# Side-chain replacements in an antibody against a helix-turn-helix regulator

The target is a helix-turn-helix transcriptional regulator from Paenibacillaceae, possibly a single domain of the full protein.

Target sequence: MEKVNIETNFERLAEKHRLTQREKEILSYWMRDYDYKHIGILLGISHHTVKVHISRINLKLQVNSKASLILKLISA

The binder is an antibody Fv, with its heavy chain (HC) and light chain (LC) each numbered sequentially.

Starting design: VH: QVQLVQSGAEVKKPGSSVKVSCKASGGTFFDDDISWVRQAPGQGLEWMGGIMIAIGKANYAQKFQGRVTITADESTSTAYMELSSLRSEDTAVYYCARADEDTLTLAFWGQGTLVTVSS VL: DIQMTQSPSSLSASVGDRVTITCRASQSVEELLNWYQQKPGKAPKLLIYAANRLQSGVPSRFSGSGSGTDFTLTISSLQPEDFATYYCQQFSLSSYTFGQGTKVEIK

In silico complex, binder last:
């Protein structure tokens, strides 16, 4: 899969599934394999709040694991 | 600036239903959650339920499951709460509230709608 | 549903007093706990989020502490405008739960 295709699919899925701006930021870090604590530090929110955001992203994108999330970004 | 404007006060008879509206304005995004919180006279705040507008999924507090329906109309940026089988103890001010995008706190509140249930 | 219990239900204090309100959850809510202030006839206003983080524009005399099941809101020096009812509130993906409230009255 090309890097450009993944980035284009990210933008398309984020718009299609109505991710908030904060959800897009969290998803970007999550896909780069940052953990909850690191994301929380970068965004100035608690890592338990980051976990809730990731759960919201999973619901919006209709996935239940990081592997399913990656597959959706590749195949969009 | 986010503003939530609710429909006006209502007087209802026991056994009927009420549907309260909550219109988002001032550059509001459709992708946020709307919660409904009520407060009976002299009582505390009570979360009734909410809707994740992006996916149309509603969740309800156990106490209200089966009597409350929460919906949204994206074309008008309006959320609705319908409470059925009204009783006198349902007399309350009903608020809509919107979650903050960052912290997920209930940071933005409508002005409240008084619903009075009396014979 | 998680139960949130506040203590005390009401209190009276003088201007300048240190006021402490507690909130206990029936199970761990980690730091996903907020504090709200409500004045008569008004919608609630957020004061503290994530247990101990001060909302923008809220005076520094307000502070929060705790994690898990036991949480505290402190007003370090009570002011006349702090006469209000205070609510703790936890949240999750699917629900929010408020405590029953603590009314703070000025002597």
């Amino acid at each position: 899969m090309e890097k450009v295709n993944i980035e284009t699919n990210f933008e398309r899925l984020a718009e299609k599934h109505r991710l908030t701006q904060r959800e897009k930021e969290i998803l970007s870090y999550w896909m780069r394999d940052y953990d909850y604590k690191h994301i929380g530090i970068l965004l100035g929110i608690s890592h338990h709040t980051v976990k809730v955001h990731i759960s919201r992203i999973n619901l919006k994108l209709q996935v239940n694991s990081k592997a399913s999330l990656i597959l959706k970004l590749i195949s969009a | 600036q986010v503003q939530l404007v609710q429909s006006g006060a209502e007087v209802k008879k026991p056994g009927s239903s009420v549907k309260v509206s909550c219109k988002a304005s001032g550059g509001t995004f459709f992708d946020d959650d709307i919660s409904w919180v009520r407060q009976a006279p002299g009582q505390g705040l009570e979360w009734m339920g909410g809707i994740m507008i992006a996916i149309g999924k509603a969740n309800y507090a156990q106490k209200f499951q089966g009597r409350v329906t929460i919906t949204a109309d994206e074309s008008t940026s309006t959320a609705y709460m319908e409470l059925s089988s009204l009783r006198s103890e349902d007399t309350a001010v009903y608020y809509c509230a919107r979650a903050d995008e960052d912290t997920l706190t209930l940071a933005f509140w409508g002005q409240g709608t008084l619903v009075t249930v009396s014979s | 549903d998680i139960q949130m219990t506040q203590s005390p239900s009401s209190l009276s204090a003088s201007v300048g007093d240190r006021v402490t309100i507690t909130c206990r959850a029936s199970q761990s809510v980690e730091e996903l706990l907020n504090w709200y202030q409500q004045k008569p006839g008004k919608a609630p206003k957020l004061l503290i989020y994530a247990a101990n983080r001060l909302q923008s524009g809220v005076p520094s005399r307000f502070s929060g502490s705790g994690s898990g099941t036991d949480f505290t809101l402190t007003i370090s020096s009570l002011q006349p405008e702090d006469f209000a009812t205070y609510y703790c509130q936890q949240f999750s993906l699917s629900s929010y739960t408020f405590g029953q409230g603590t009314k703070v009255e000025i002597k």

The site is largely helical, with adjoining loops. It offers the basic residues Arg18, Arg22, Arg56 and Lys60, the polar Ser46, His48, Thr49 and His53, and the hydrophobic Val52 and Leu59. Residues labelled HC or LC are the binder's; all others are the target's.

Binding has not been measured, so all structures and effects here are computed predictions. Each variant is compared with the parent sequence, the best design up to that point.

## HC alanine 54 to threonine, LC leucine 93 to phenylalanine

HC Ala54 rests against Arg18 and Lys60, and LC Leu93 against Ser55, Arg56 and Leu59. Replacing both is computed to be unfavorable, and the model cannot place the antibody reliably. The added bulk may crowd the interface at either position.

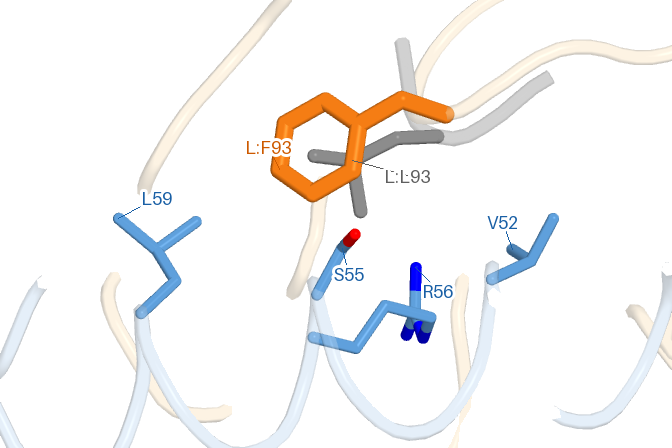
LC leucine 93 to phenylalanine near Ser55, Arg56 and Leu59, with the old side chain gray, the new one orange and target residues blue. The close-ups each come from a single predicted structure, whose polar contacts are dashed; some don't hold up in repeat predictions, and the text doesn't count them.

## LC leucine 32 to proline, LC leucine 93 to isoleucine

LC Leu32 touches His48, while LC Leu93 lies along Ser55, Arg56 and Leu59. Predicted binding is essentially unchanged, so the parent sequence stays. Both new residues keep those partners, and LC Phe91 now meets Val52. These nonpolar substitutes appear to fill the space adequately.

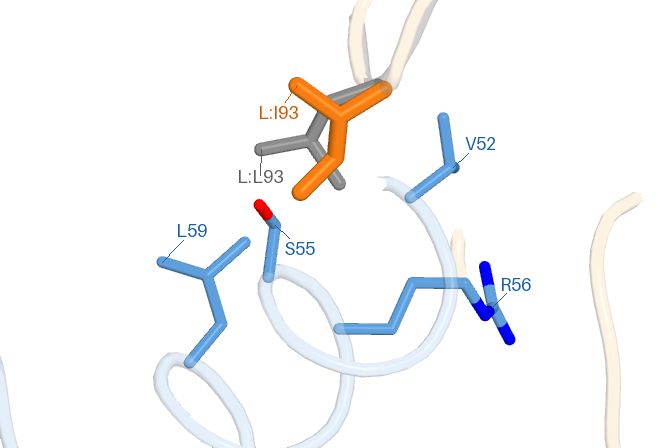
LC leucine 93 to isoleucine, with Val52, Ser55, Arg56 and Leu59.

## HC isoleucine 34 to valine

HC Ile34, in CDR-H1, has no persistent contact with the target. Shortening it is neutral in silico, and the replacement is not kept. Valine also stays out of the interface, which probably explains the indifference.

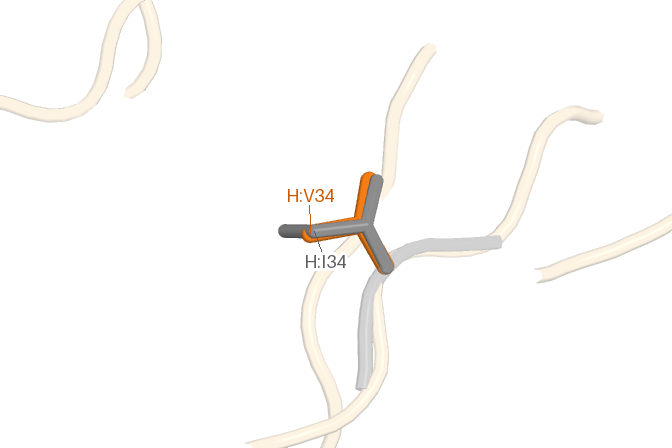
HC isoleucine 34 to valine, with no target residue close enough to draw.

## LC leucine 32 to valine, LC phenylalanine 91 to aspartate

LC Leu32 contacts His48, and LC Phe91 only grazes Thr49. This variant is predicted to weaken binding greatly, and no dependable complex emerges. Putting a carboxylate in an aromatic ring's place could be costly if it is shielded from water, but the two replacements cannot be separated.

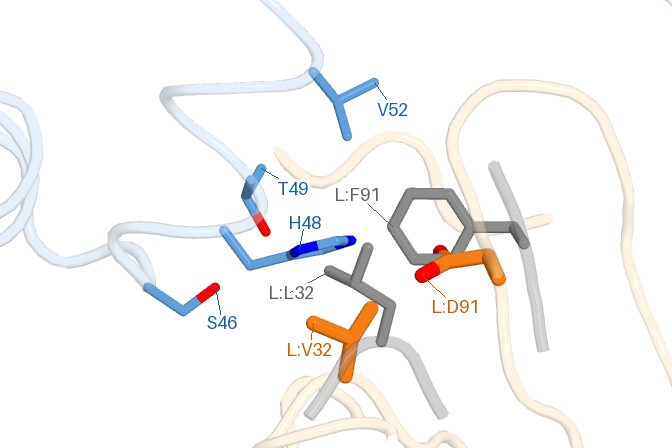
LC leucine 32 to valine and phenylalanine 91 to aspartate, near Ser46, His48, Thr49 and Val52.

## HC aspartate 102 to glutamine

HC Asp102, in CDR-H3, forms a salt bridge with Arg22 and hydrogen-bonds to His53 through its backbone. The variant underperforms in silico. Glutamine keeps the backbone bond and both touches and hydrogen-bonds to Arg22, so the loss of charge pairing is the likely cost.

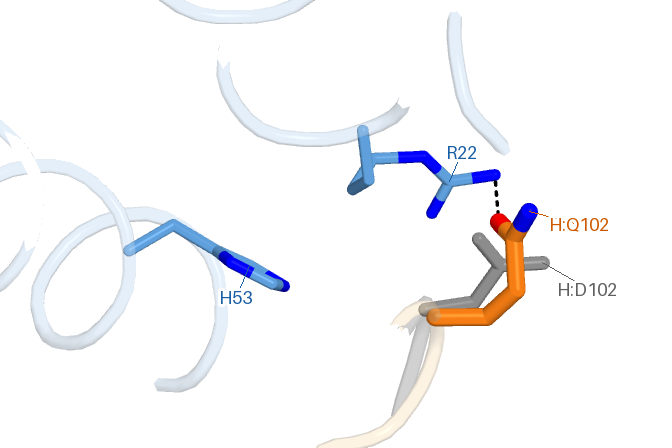
HC aspartate 102 to glutamine, beside Arg22 and His53.

## HC aspartate 31 to isoleucine, HC isoleucine 55 to glutamate

HC Asp31 brushes Arg18, Leu19, Thr20, Arg56 and Lys60, while HC Ile55 leans on Lys60. The pair is computed to be strongly unfavorable. Without a reliable binding geometry the cause is unclear, though an acid placed near a lysine evidently guarantees no gain.

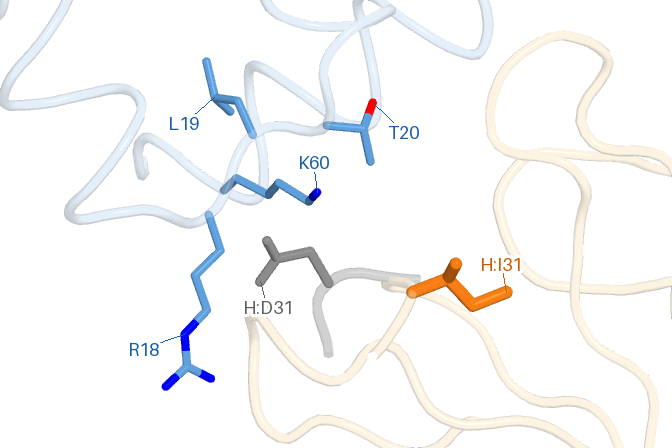
HC aspartate 31 to isoleucine, overlaid on the parent's pose near Arg18, Leu19, Thr20 and Lys60.

## HC aspartate 31 to serine, LC leucine 93 to lysine

HC Asp31 sits loosely by the Arg18 loop, and LC Leu93 covers Ser55, Arg56 and Leu59. The prediction hardly moves, and the parent sequence stands. Serine makes only glancing contacts and lysine no lasting ones, suggesting that the leucine's packing is dispensable here.

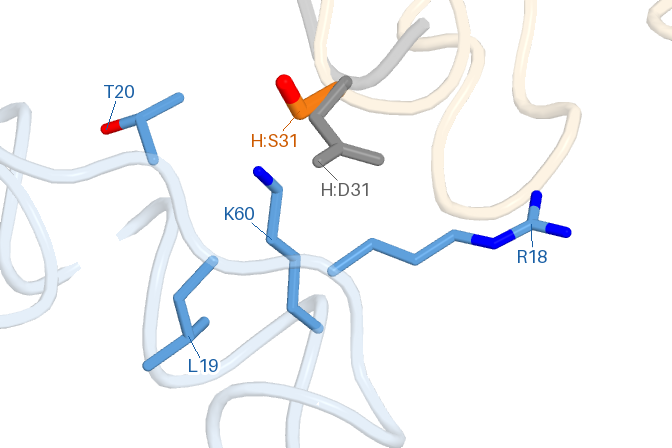
HC aspartate 31 to serine, with Arg18, Leu19, Thr20 and Lys60.

## HC phenylalanine 30 to tyrosine, HC glutamate 101 to tyrosine

HC Phe30 has no stable target partner, and HC Glu101 touches Thr20. This variant outperforms in silico and becomes the parent sequence.

HC Tyr30 lies against Arg18, while HC Tyr101 contacts Val52 and Arg56 and takes over the backbone hydrogen bond to His53 from HC Asp102. HC Ala54 leaves Lys60 and gains a backbone bond to Arg18, HC Leu104 trades His53 for Thr49, and LC Phe91 reaches Val52. Aromatic rings pair well with arginine, so either tyrosine could be responsible.

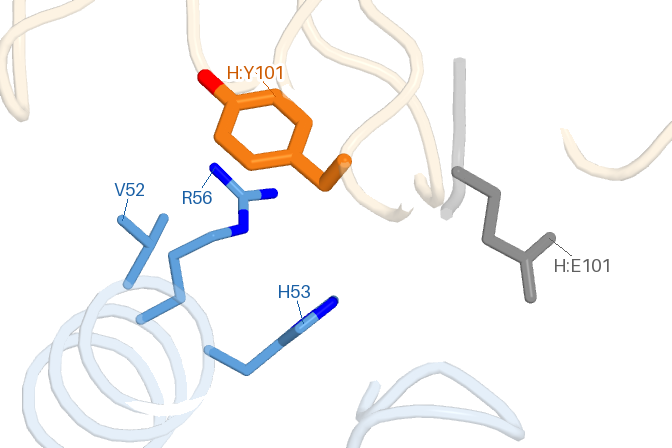
HC glutamate 101 to tyrosine near Val52, His53 and Arg56, with the old binder overlaid on the new pose.

## HC tyrosine 30 to arginine

HC Tyr30 rests on Arg18. Arginine in its place is computed to do about as well and is not adopted. It still touches Arg18 and adds a salt bridge to Glu15, perhaps offsetting the repulsion between the arginines. Elsewhere, CDR-H2 gains contact with Leu59, while HC Ala54 and HC Tyr101 lose their backbone bonds to the target.

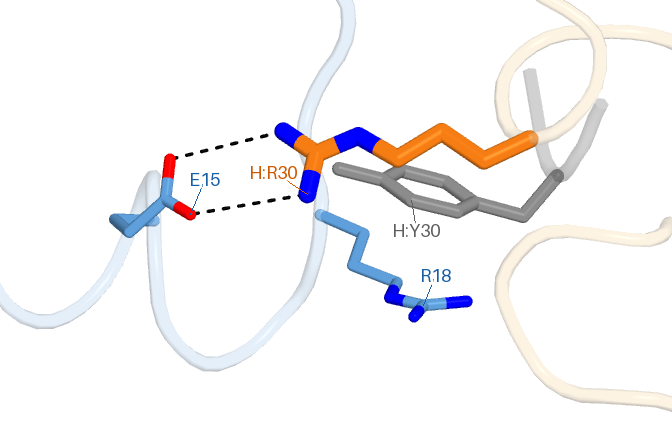
HC tyrosine 30 to arginine, with Glu15 and Arg18.

## HC aspartate 102 to phenylalanine

HC Asp102 lies against Arg22 and pairs with its charge. Phenylalanine is predicted to weaken binding severely. The ring still touches Arg22, but the salt bridge disappears and HC Tyr101 loses Val52. Packing alone seems a poor substitute for the ion pair.

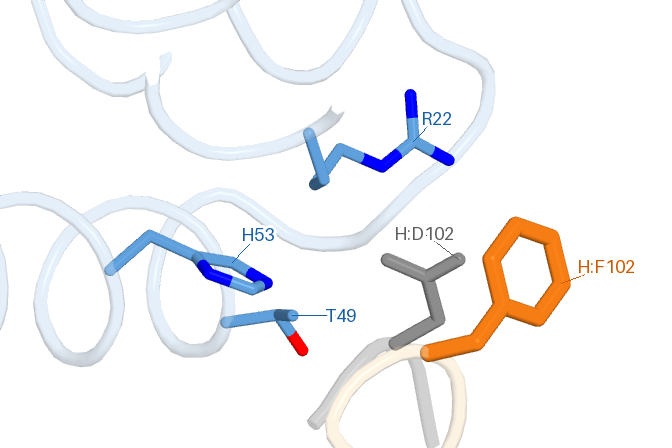
HC aspartate 102 to phenylalanine, near Arg22, Thr49 and His53.

## HC tyrosine 30 to aspartate, HC aspartate 102 to histidine

Both old residues engage arginines: HC Tyr30 contacts Arg18, and HC Asp102 bridges to Arg22. In silico the variant underperforms by a wide margin, and its placement on the target is uncertain. Losing the tyrosine ring and losing the salt bridge may both contribute.

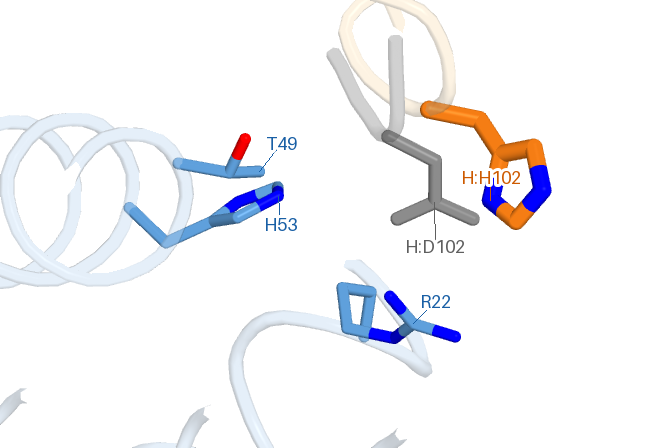
HC aspartate 102 to histidine, near Arg22, Thr49 and His53.

## HC tyrosine 30 to asparagine

Here a small amide replaces the ring that lies on Arg18. The computed effect is strongly unfavorable. Asparagine still touches Arg18, so the contacts alone do not explain it. Since arginine is tolerated, a large side chain with a flat end group may be what matters.

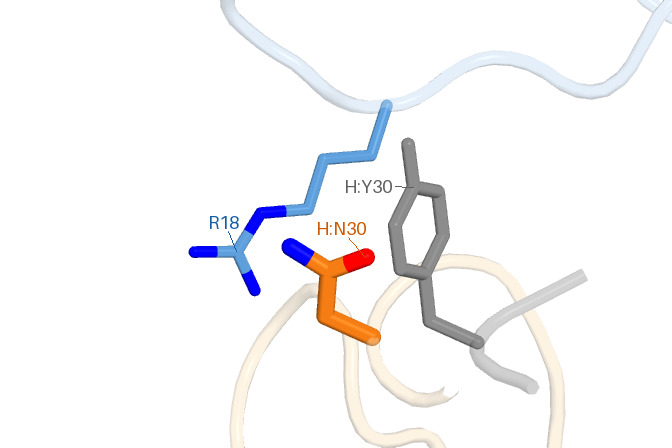
HC tyrosine 30 to asparagine, beside Arg18.

## HC aspartate 102 to tyrosine

Tyrosine replaces the acid paired with Arg22, and binding is predicted to weaken. As with phenylalanine, the ring touches Arg22 without a salt bridge, and HC Tyr101 loses Val52. The penalty is smaller, possibly because the hydroxyl retains some polarity.

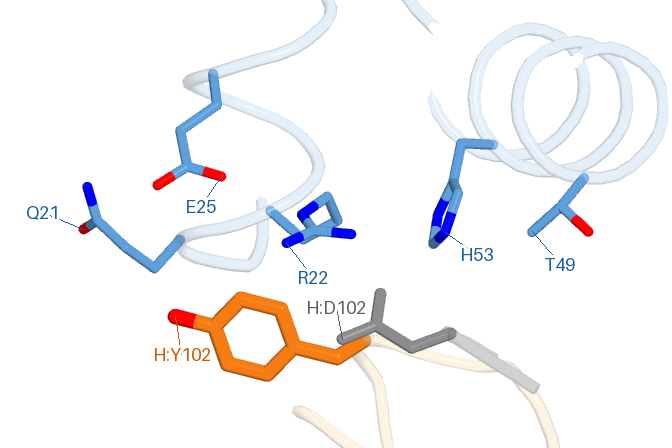
HC aspartate 102 to tyrosine, among Gln21, Arg22, Glu25, Thr49 and His53.

## HC alanine 54 to glutamine, LC glutamate 30 to tyrosine

HC Ala54 touches Arg18 and bonds to it through its backbone, while LC Glu30 hydrogen-bonds to His48. Together the replacements are computed to be highly unfavorable. Each new residue still touches its partner, but both hydrogen bonds vanish and HC Ile55 loses Lys60. New CDR-L1 contacts with Thr49 apparently cannot compensate.

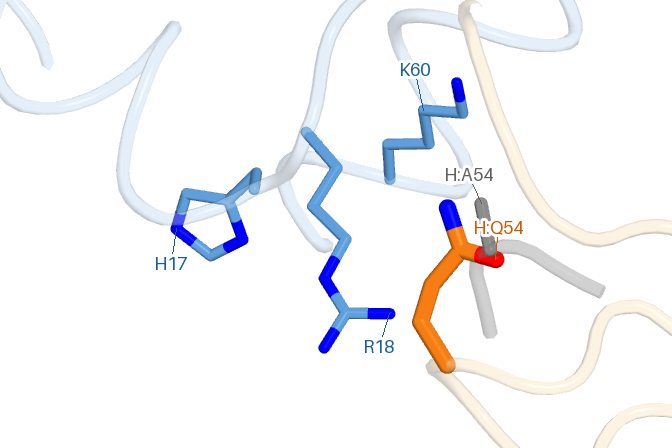
HC alanine 54 to glutamine, with His17, Arg18 and Lys60.

## LC glutamate 30 to lysine

LC Glu30 touches and hydrogen-bonds to His48. With its charge reversed, the variant underperforms in silico. Lysine stays against His48 without the bond, although HC Tyr101 gains one to Arg56. An acid probably suits this basic surface better.

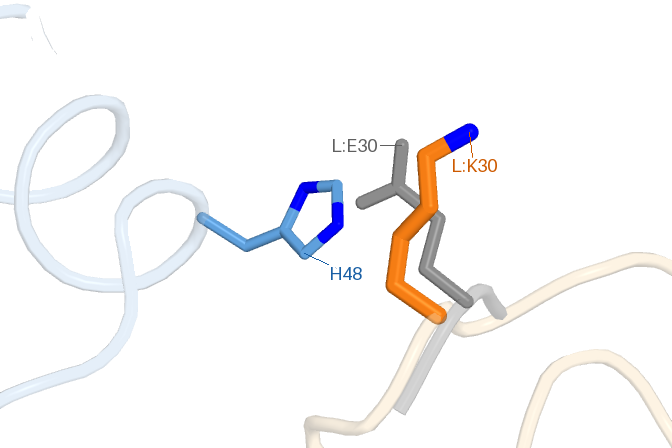
LC glutamate 30 to lysine, beside His48.

## HC aspartate 31 to histidine

In the current parent sequence, HC Asp31 rests on Thr20. Histidine is predicted to strengthen binding and is carried forward. It spans Arg18, Leu19 and Thr20 and hydrogen-bonds to the Leu19 backbone, so a polar ring may fit this loop more closely than aspartate or serine does.

HC Ala54 regains Lys60, and HC Asp102 and HC Leu104 return to His53, while HC Tyr101 releases Val52, His53 and Arg56.

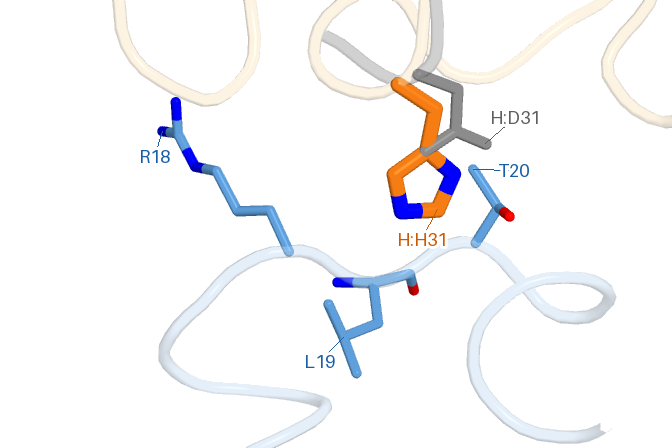
HC aspartate 31 to histidine, with Arg18, Leu19 and Thr20.

## LC alanine 50 to aspartate

LC Ala50, in CDR-L2, just reaches Ser46. The replacement is computed to be roughly neutral and is left behind. Aspartate hydrogen-bonds to Thr49 and the Ser46 backbone, while LC Arg53 loses contact with Ser46. The new bonds may only repay that loss and the cost of stripping water from a carboxylate.

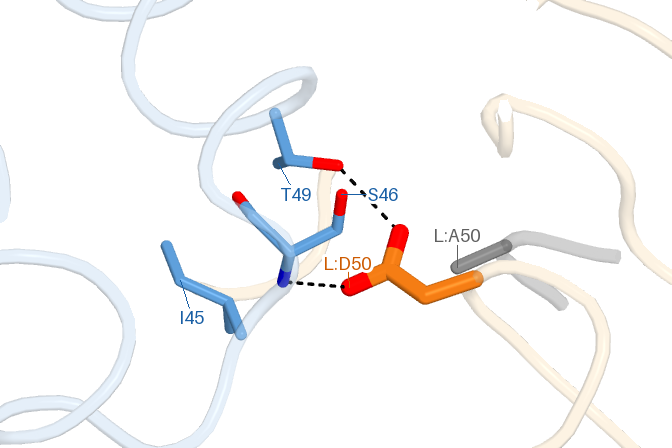
LC alanine 50 to aspartate, near Ile45, Ser46 and Thr49.

## LC glutamate 31 to aspartate

LC Glu31 lies against His48. The shorter acid is computed to be favorable and is kept. It preserves that contact and adds a hydrogen bond to Ser46. With charge unchanged, better placement of the carboxylate is the likely explanation.

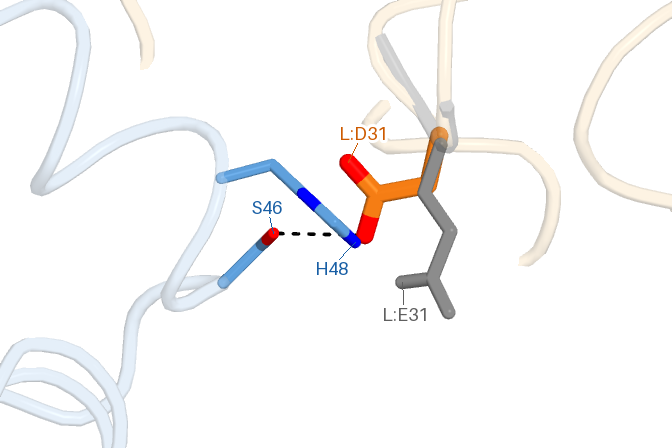
LC glutamate 31 to aspartate, with Ser46 and His48.

## The resulting design

The best design carries HC phenylalanine 30 to tyrosine, HC aspartate 31 to histidine, HC glutamate 101 to tyrosine and LC glutamate 31 to aspartate. It far outperforms the starting design in silico.

Final sequence: VH: QVQLVQSGAEVKKPGSSVKVSCKASGGTFYHDDISWVRQAPGQGLEWMGGIMIAIGKANYAQKFQGRVTITADESTSTAYMELSSLRSEDTAVYYCARADYDTLTLAFWGQGTLVTVSS VL: DIQMTQSPSSLSASVGDRVTITCRASQSVEDLLNWYQQKPGKAPKLLIYAANRLQSGVPSRFSGSGSGTDFTLTISSLQPEDFATYYCQQFSLSSYTFGQGTKVEIK

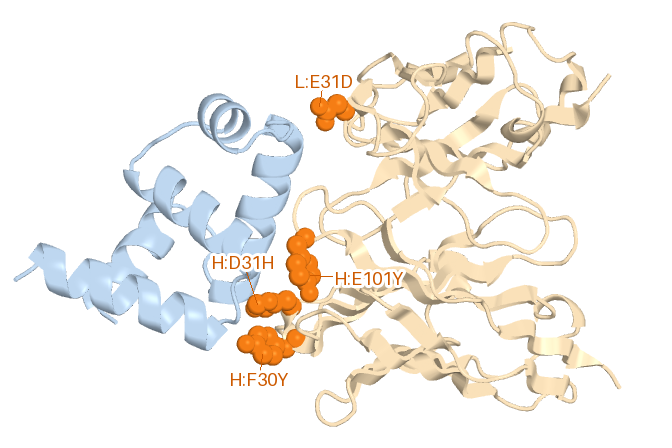
The whole final complex, with the target pale blue, the binder pale orange and side chains that differ from the start as orange spheres.

## What this target wants from a binder

The predictions most consistently favor aspartate at HC 102, paired with Arg22. At the Arg18 loop they favor histidine at HC 31 and a large residue, tyrosine or arginine, at HC 30. Around His48 they favor well-placed acids: LC Glu30, which also bridges to Lys51 in the final model, and LC Asp31, which reaches Ser46.

The modelled interface also includes salt bridges from HC Asp33 to Arg56 and HC Glu74 to Arg18, hydrophobic packing by HC Met52 and HC Leu104, and a bond from LC Arg53 to the Gly44 backbone, though none of these positions is varied. HC Tyr101 is never tested alone and ends without a persistent contact, so its contribution is uncertain. LC 93 appears fairly permissive.

The predictions argue against an amide or aromatic residue at HC 102, asparagine at HC 30 and lysine at LC 30. They also favor keeping HC 54 small and HC 55 and LC 91 hydrophobic, although that evidence comes only from paired replacements.